# Design review: an antibody Fv against 6-carboxy-5,6,7,8-tetrahydropterin synthase

Target, the Caldilineae enzyme: MYTLAIRRSFIAQRLPAAGGREGGLRSHHYLAEFMLEGEGLDSNGYLVDFEDLGVQVEAVIDAFRDQTLDEIDAFAGLHPSIELFSRILCQRLDDLLYAPNVAAISIKLWEDEQAWAAYDLERA

Starting Fv: VH: EVQLQQSGAELVKAGASVKLSCPASGLSITDFGMHWVKQRPEQGLEWIGRIDPLAGDIKFDPKFQGKATITADTSSNTAYLQLSSLTSEDTAVYYCARFASGDEDYWGQGTTLTVSS VL: DIQMTQSSSSFSVSLGDRVTITCKATEDVYGFLAWYQQKPGSAPRLLISGASTLQTGVPSRFSGSGSGKDYTLSITSLQTEDVATYYCQQYFKPPRTFGGGTKLEIK

Predicted structure:
């Protein structure tokens, strides 16, 4: 089983959760770490080409960078918690990634230095 | 089994109001947003809006502000669409739907509204 | 609002054809795009979400692709049961908007 990971950071804004403290829109500095796993390498010895992966990870993040997450309907009206956000980011990378040798994609998403959520996806 | 079993066909006079219902079974409407979609005869689909029944958050397509009111009753597990000041442009099939956020969609069978002059 | 335009309102097709339906957005929707099939008298059926993810129970002859503003639904080896109207929908930002629909008709 081969593993590789890539990290990107970005800023986005959201409102506090319902029932939390009152306040307006707040900026969050997110760190996304995607991890890919698989048993096969391509003819160049790569699980995935990092340059190609980097382009696709940036494309996933671009939808959210500098946006107000509460205005993005992909959250289907739910609060954009890091749990839900990690799932959406992971599923978007899975949608974009053409790599039949990758068996699993996971993410760890940080909204500050102390708090993170993860989502694990097995590819069919 | 999840079902969105919409109310039956309505024939209503122009200028009146109507309230369409979407009772849900097999899921709780507090767990997901409920959407409404309009389809006029021989025409496409138009998203009207949604409600998150737990938070009470409502979003509308601006075209339907003042025309449509979306509500929910969590105790009966039912979403509602009220249409006011009906005109012939309101003659359509109205769907309630639970759209996927990475899982399955569920759609009601549709309620046919006919607005008579 | 993000507007969705399907290039044709109808296609005349033959069984076994490869059919391609295109959908263009006025703004980037970042792959938050769905394709629906609707037959007369029925609610729309979700075929594809995330631009390319085929839903459970949908035949493998259906596929989706695209990015940015430009998206495509393809049907290989058209079957009689595929005669329907097809809609794209963006779900990136409200209001959720549908394309105008593309009706497939057998010639």
């Amino acid at each position: 089983m081969y593993t590789l990971a890539i990290r990107r950071s970005f800023i986005a804004q959201r409102l506090p959760a319902a029932g939390g403290r009152e306040g307006g829109l707040r900026s969050h500095h997110y760190l996304a770490e995607f991890m890919l796993e698989g048993e096969g390498l391509d003819s160049n010895g790569y699980l995935v080409d990092f340059e190609d992966l980097g382009v696709q990870v940036e494309a996933v993040i671009d939808a959210f960078r500098d946006q107000t997450l509460d205005e993005i309907d992909a959250f289907a009206g739910l609060h954009p918690s890091i749990e839900l956000f990690s799932r959406i980011l992971c599923q978007r990378l899975d949608d974009l990634l053409y790599a039949p040798n990758v068996a699993a994609i996971s993410i760890k998403l940080w909204e500050d230095e102390q708090a993170w959520a993860a989502y694990d996806l097995e590819r069919a | 089994e999840v079902q969105l079993q919409q109310s039956g066909a309505e024939l209503v006079k122009a200028g009146a109001s109507v309230k369409l219902s979407c009772p849900a079974s097999g899921l709780s409407i507090t767990d997901f947003g409920m959407h409404w979609v309009k389809q006029r005869p021989e025409q496409g689909l138009e998203w009207i809006g949604r409600i998150d029944p737990l938070a009470g958050d409502i979003k509308f397509d601006p075209k339907f502000q003042g025309k449509a009111t979306i509500t929910a009753d969590t105790s009966s597990n039912t979403a509602y669409l009220q249409l006011s000041s009906l005109t012939s442009e309101d003659t359509a099939v109205y769907y309630c739907a639970r759209f996927a956020s990475g899982d399955e969609d569920y759609w009601g069978q549709g309620t046919t509204l006919t607005v008579s002059s | 609002d993000i507007q969705m335009t399907q290039s044709s309102s109808s296609f005349s097709v033959s069984l076994g054809d490869r059919v391609t339906i295109t959908c263009k957005a006025t703004e980037d929707v970042y792959g938050f795009l769905a394709w629906y099939q609707q037959k007369p008298g029925s609610a729309p059926r979700l075929l594809i979400s995330g631009a390319s993810t085929l839903q459970t129970g949908v035949p493998s002859r259906f596929s989706g692709s695209g990015s940015g503003k430009d998206y495509t639904l393809s049907i290989t080896s058209l079957q009689t049961e595929d005669v329907a109207t097809y809609y794209c929908q963006q779900y990136f930002k409200p209001p959720r908007t549908f394309g105008g629909g593309t009706k497939l008709e057998i010639k």

The site is a largely helical surface spanning target D62 to D95, with a loop around A76 to L78. Numbering is sequential along each chain. All structures and binding outcomes here are computed, not measured. Each trial mutates the reference, the best design so far.

## 1. Light-chain Y30D+G50N+S52D+R96E

Light-chain Y30 rests on target D62 and A63, and the Y30 and G50 backbones hydrogen-bond to target R92. Light-chain S52 bonds to the target D95 backbone, and R96 forms a salt bridge with target D73.

With these mutations installed, the Fv is predicted to be a far inferior binder. No reliable pose emerges. Three new acids near target D62, D73 and D95 suggest charge repulsion.

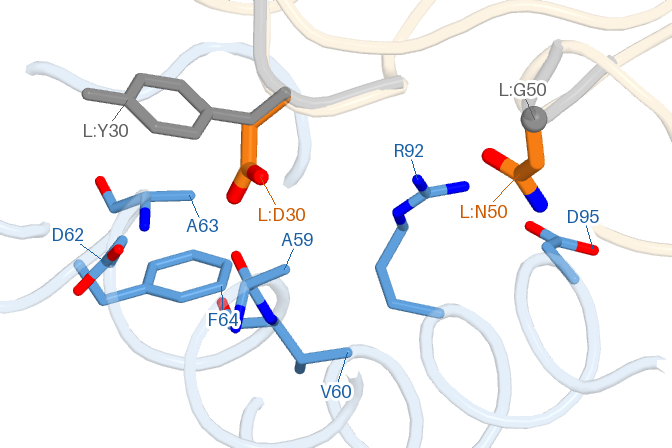
Light-chain Y30D and G50N overlaid on the reference pose near target D62, A63 and R92, with old side chains gray, new ones orange and target residues blue. Dashes in these pictures mark polar contacts in a single prediction; only those that persist from model to model count as bonds in the text.

## 2. Light-chain K93Y+R96W

Light-chain K93 hydrogen-bonds to target Q67, while R96 pairs with target D73.

Due to these mutations, the modelled interaction is severely undermined, and its geometry becomes uncertain. Losing the salt bridge is a plausible cause, though K93Y may contribute.

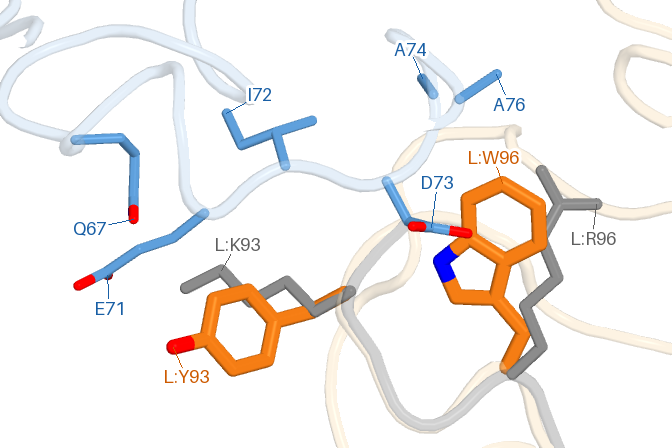
Light-chain K93Y and R96W overlaid on the reference pose near target Q67 and D73.

## 3. Heavy-chain G102H + light-chain F92L

Heavy-chain G102 only grazes target Q91. Light-chain F92 lies against target A63 and I72, and pairs backbones with D73.

This combination seems to hurt predicted binding badly, leaving no dependable pose. Leucine may cover less surface than the ring, or histidine may fit poorly.

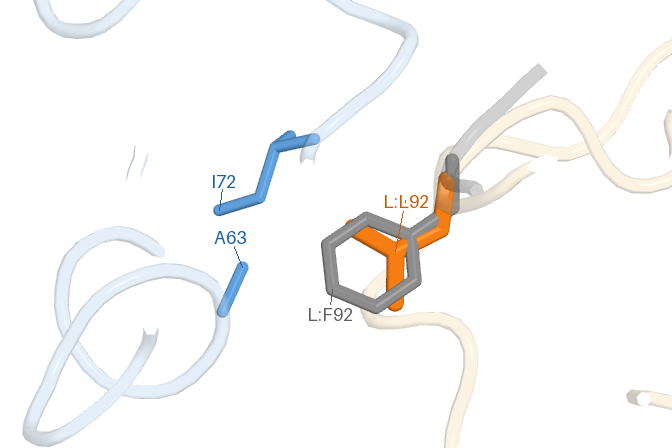
Light-chain F92L beside target A63 and I72.

## 4. Heavy-chain G102L

The same glycine, with little target contact, now changes alone.

The variant is predicted to bind more tightly than the reference. Heavy-chain L102 settles against target L84, R87 and I88, and takes over from S101 a backbone hydrogen bond to R87. Heavy-chain D103 gains a salt bridge to R87. Leucine probably fills vacant hydrophobic space. This becomes the reference.

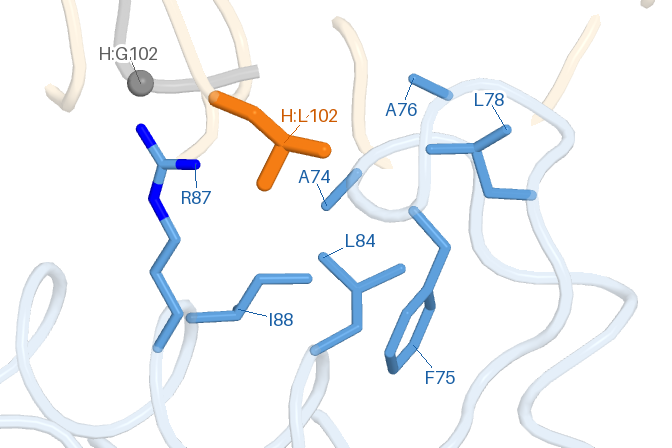
Heavy-chain G102L among target L84, R87 and I88.

## 5. Light-chain Y30Q+F32S

Light-chain Y30 covers target D62 and A63, and F32 nestles among target F64, A74, I88 and R92.

These substitutions sharply reduce predicted affinity, and the model finds no convincing placement. Smaller polar residues probably cannot replace the rings' packing.

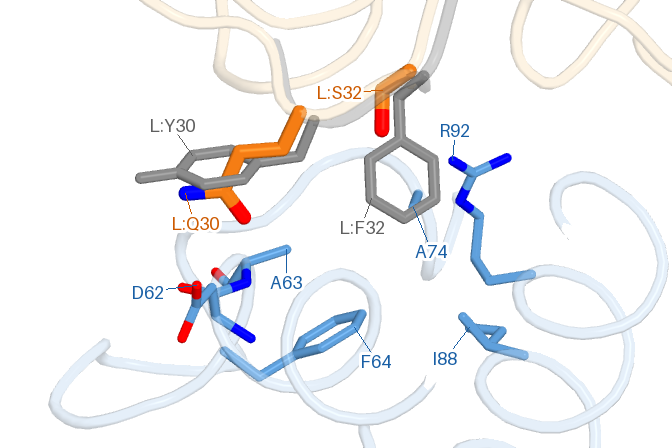
Light-chain Y30Q and F32S overlaid on the reference pose near target A63, F64, I88 and R92.

## 6. Heavy-chain G33E+S101M + light-chain Y91W+F92Y

Heavy-chain G33 skims target A76. Heavy-chain S101 and light-chain Y91 both touch target A74 and bond to its backbone. Light-chain F92 contacts target A63 and I72.

With all four installed, the Fv is expected to be an inferior binder. Heavy-chain E33 brings negative charge near target D73. Heavy-chain M101 loses serine's hydrogen bond and reaches target I88, which L102 no longer contacts. Light-chain W91 preserves its contacts, and Y92 adds a bond to the target A63 backbone. Repulsion or crowding may outweigh that gain.

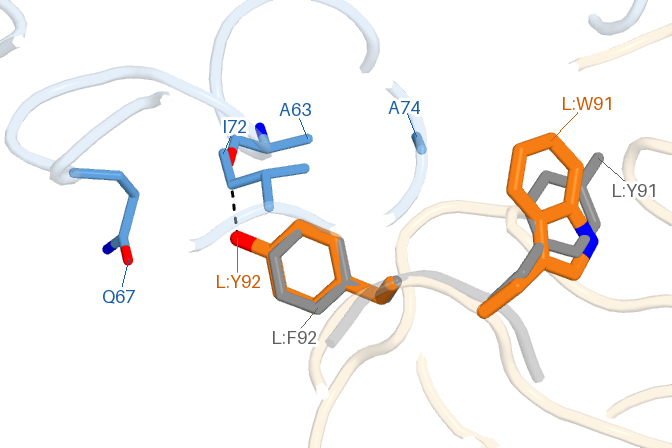
Light-chain Y91W and F92Y near target A63, I72 and A74.

## 7. Heavy-chain D57R + light-chain K93Q

Heavy-chain D57 has no consistent target contact, and light-chain K93 now only brushes target Q67, E71 and D73.

Due to this pair, the predicted interaction is greatly weakened, with no trustworthy pose. The sparse contacts do not explain why.

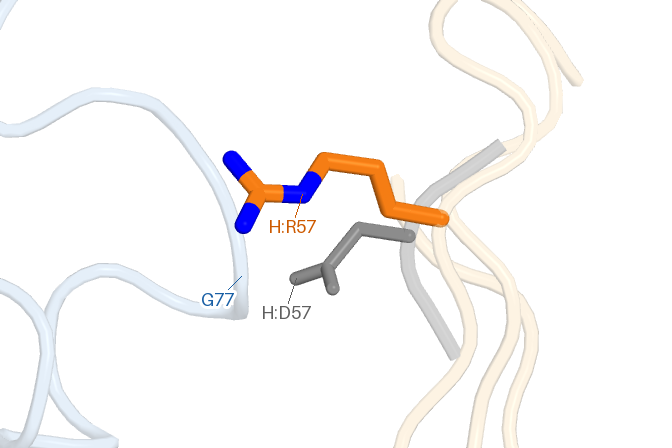
Heavy-chain D57R overlaid on the reference pose near target G77.

## 8. Heavy-chain S101G

Heavy-chain S101 touches target A74 and hydrogen-bonds to its backbone.

The mutation seems to help predicted binding. Heavy-chain G101 makes only glancing contact with target A74 and Q91. Heavy-chain P53 picks up target L78, while R50 leaves target G77. Extra room or flexibility beside L102 may be worth more than the lost bond. The reference now includes G101.

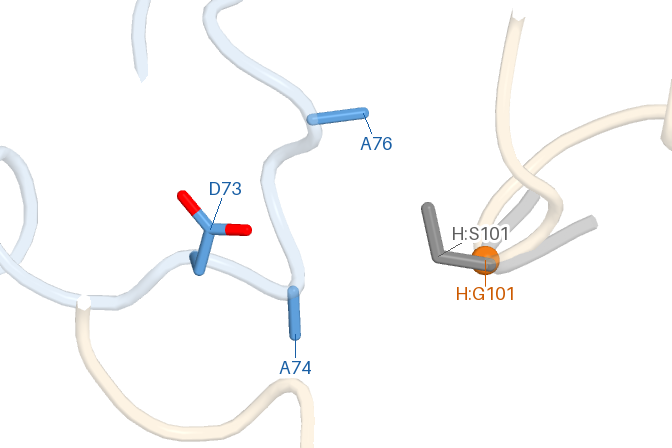
Heavy-chain S101G beside target D73, A74 and A76.

## 9. Light-chain F92Y+P94S

Light-chain F92 sits on target A63 and I72, and P94 leans on target D73.

The variant is expected to bind more strongly than the reference. Light-chain Y92 keeps the ring contacts and bonds to the target A63 backbone, while S94 bonds to target D73. Heavy-chain R50 regains target G77 as D52 and P53 lose their packing on that loop. Either new bond could account for the gain. Both mutations carry forward.

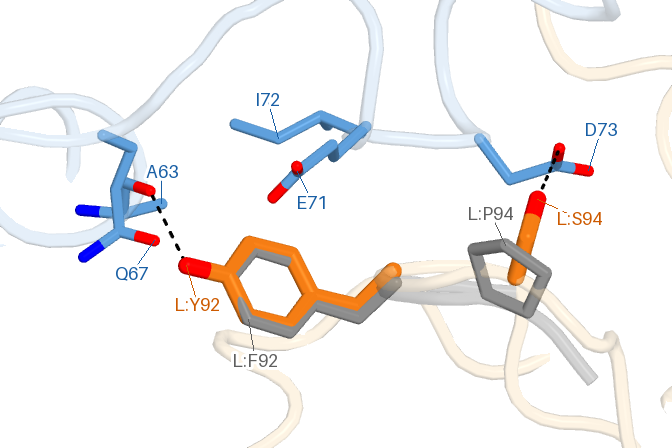
Light-chain F92Y and P94S near target A63, I72 and D73.

## 10. Heavy-chain D52N + light-chain S52V+T53S+S94A

Heavy-chain D52 grazes target G77 and L78. Light-chain S52 now scarcely reaches target D95, T53 hydrogen-bonds to it, and S94 bonds to target D73.

These substitutions enhance predicted affinity. Heavy-chain N52 lies against target G77 and bonds to its backbone, plausibly because an amide can donate a hydrogen where aspartate cannot. Light-chain V52 contacts target D95, and S53 retains the bond there. Light-chain A94 gives up the D73 bond, which therefore looks dispensable. All four enter the reference, with no single one shown to be responsible.

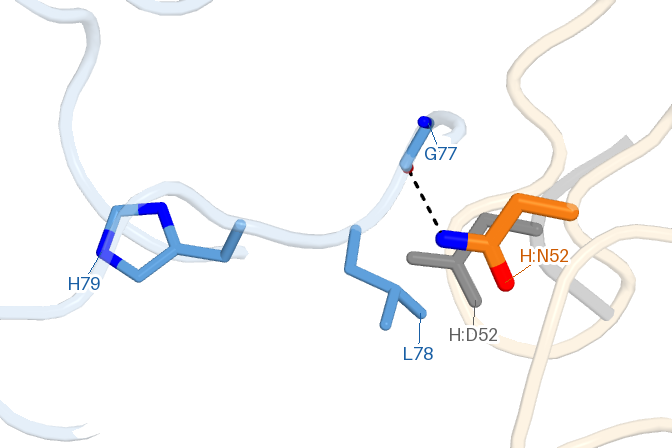
Heavy-chain D52N beside target G77 and L78.

## 11. Heavy-chain L102I + light-chain Y30R

Heavy-chain L102 now rests on target R87, I88 and Q91. Light-chain Y30 contacts target D62, A63 and R92.

With both installed, the Fv is predicted to be a much poorer binder. Heavy-chain I102 loses target R87. Light-chain R30 bonds to the target D62 and R65 backbones but releases R92. Heavy-chain N52 also loses target G77, and light-chain F32 loses target I88. New contacts elsewhere apparently cannot compensate.

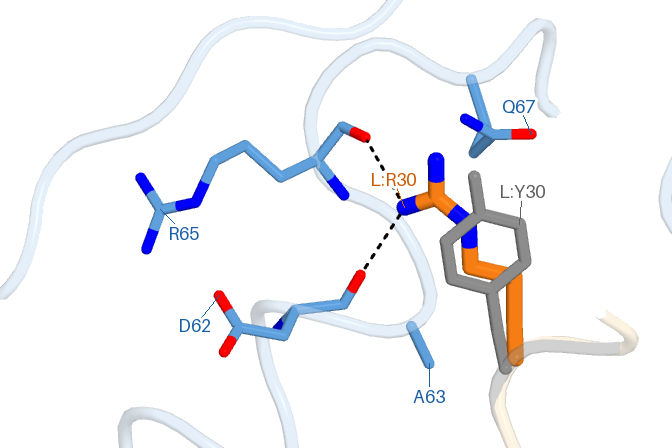
Light-chain Y30R near target D62, A63 and R65, with the reference overlaid on the new pose.

## 12. Heavy-chain N52F

Heavy-chain N52 touches target G77 and bonds to its backbone.

Due to N52F, the modelled interaction is strongly undermined. The pose shifts, and F52 finds no stable contact. The ring cannot make the amide's bond and is probably too bulky here.

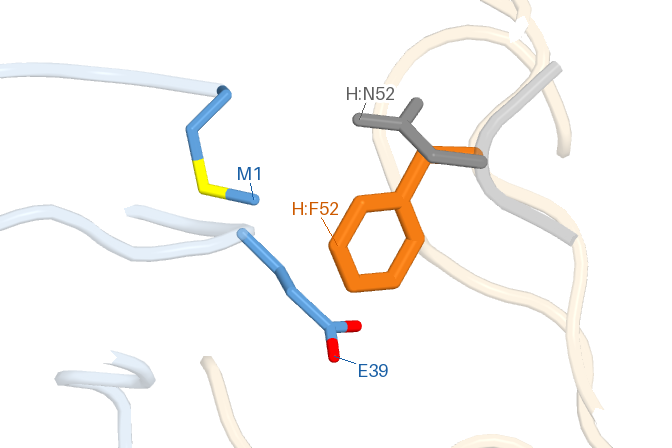
Heavy-chain N52F with target M1 and E39, and the reference overlaid on the new pose.

## 13. Heavy-chain D103E

Heavy-chain D103 forms a salt bridge with target R87.

The mutation seems neutral for predicted binding. Glutamate keeps the bridge, suggesting that charge matters more than length. D103 stays in the reference.

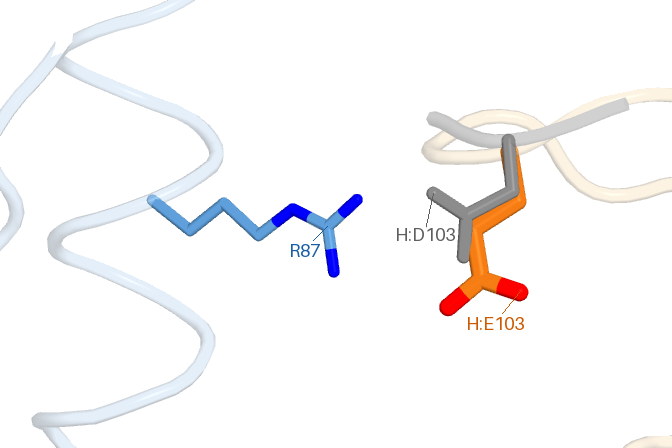
Heavy-chain D103E beside target R87.

## 14. Heavy-chain F32Q

Heavy-chain F32 rests against target L78.

The variant is predicted to bind about as well as the reference. Glutamine only brushes target A76 and L78, so the ring's contact probably contributes little. F32 stays.

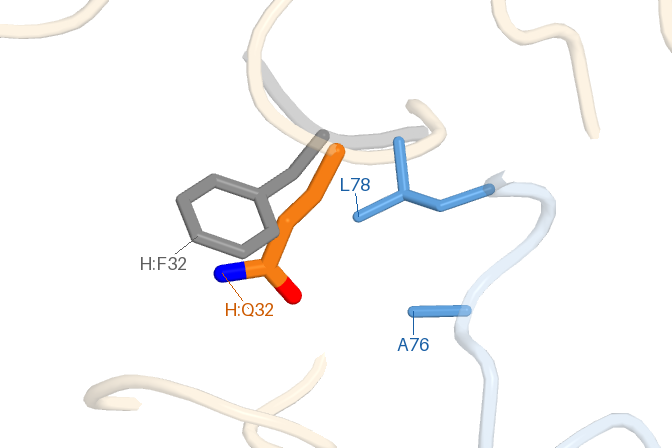
Heavy-chain F32Q near target A76 and L78.

## What this target wants

The best design comes from trial 10, carrying heavy-chain D52N+S101G+G102L and light-chain S52V+T53S+F92Y+P94A relative to the start. Its interface is confidently modelled, and its predicted binding is far better than the starting Fv's.

Final Fv: VH: EVQLQQSGAELVKAGASVKLSCPASGLSITDFGMHWVKQRPEQGLEWIGRINPLAGDIKFDPKFQGKATITADTSSNTAYLQLSSLTSEDTAVYYCARFAGLDEDYWGQGTTLTVSS VL: DIQMTQSSSSFSVSLGDRVTITCKATEDVYGFLAWYQQKPGSAPRLLISGAVSLQTGVPSRFSGSGSGKDYTLSITSLQTEDVATYYCQQYYKAPRTFGGGTKLEIK

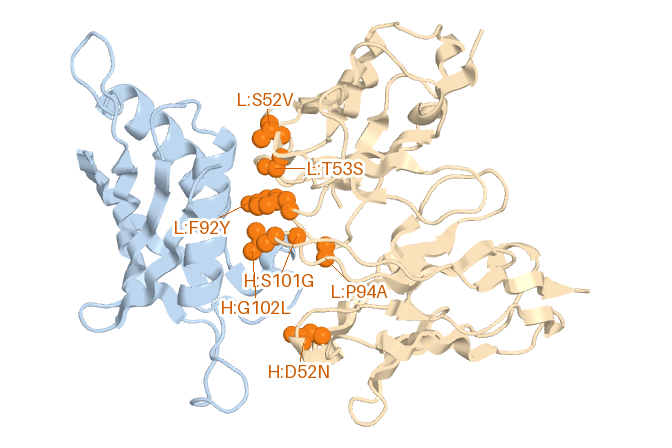
The final complex, with the target pale blue, the Fv pale orange and mutated side chains as orange spheres.

The predictions favor light-chain aromatics at 30, 32, 91 and 92, covering target A63, F64, I72, A74 and I88. They retain heavy-chain R50 and light-chain R96 against target D73, and accept either acid at heavy-chain 103 against target R87. The best-isolated gains are heavy-chain L102, on the target R87 and I88 helix, and the neighboring G101.

They also favor hydrogen-bond partners at heavy-chain N52 for target G77, light-chain Y92 for target A63, and light-chain S53 for target D95. Heavy-chain 32 tolerates glutamine, and light-chain 94 can be small.

A bulky ring at heavy-chain 52 is disfavored. So, on the weaker evidence of combined mutations, are new acids near target D62, D73 or D95, loss of the light-chain rings, and replacement of light-chain K93 or R96.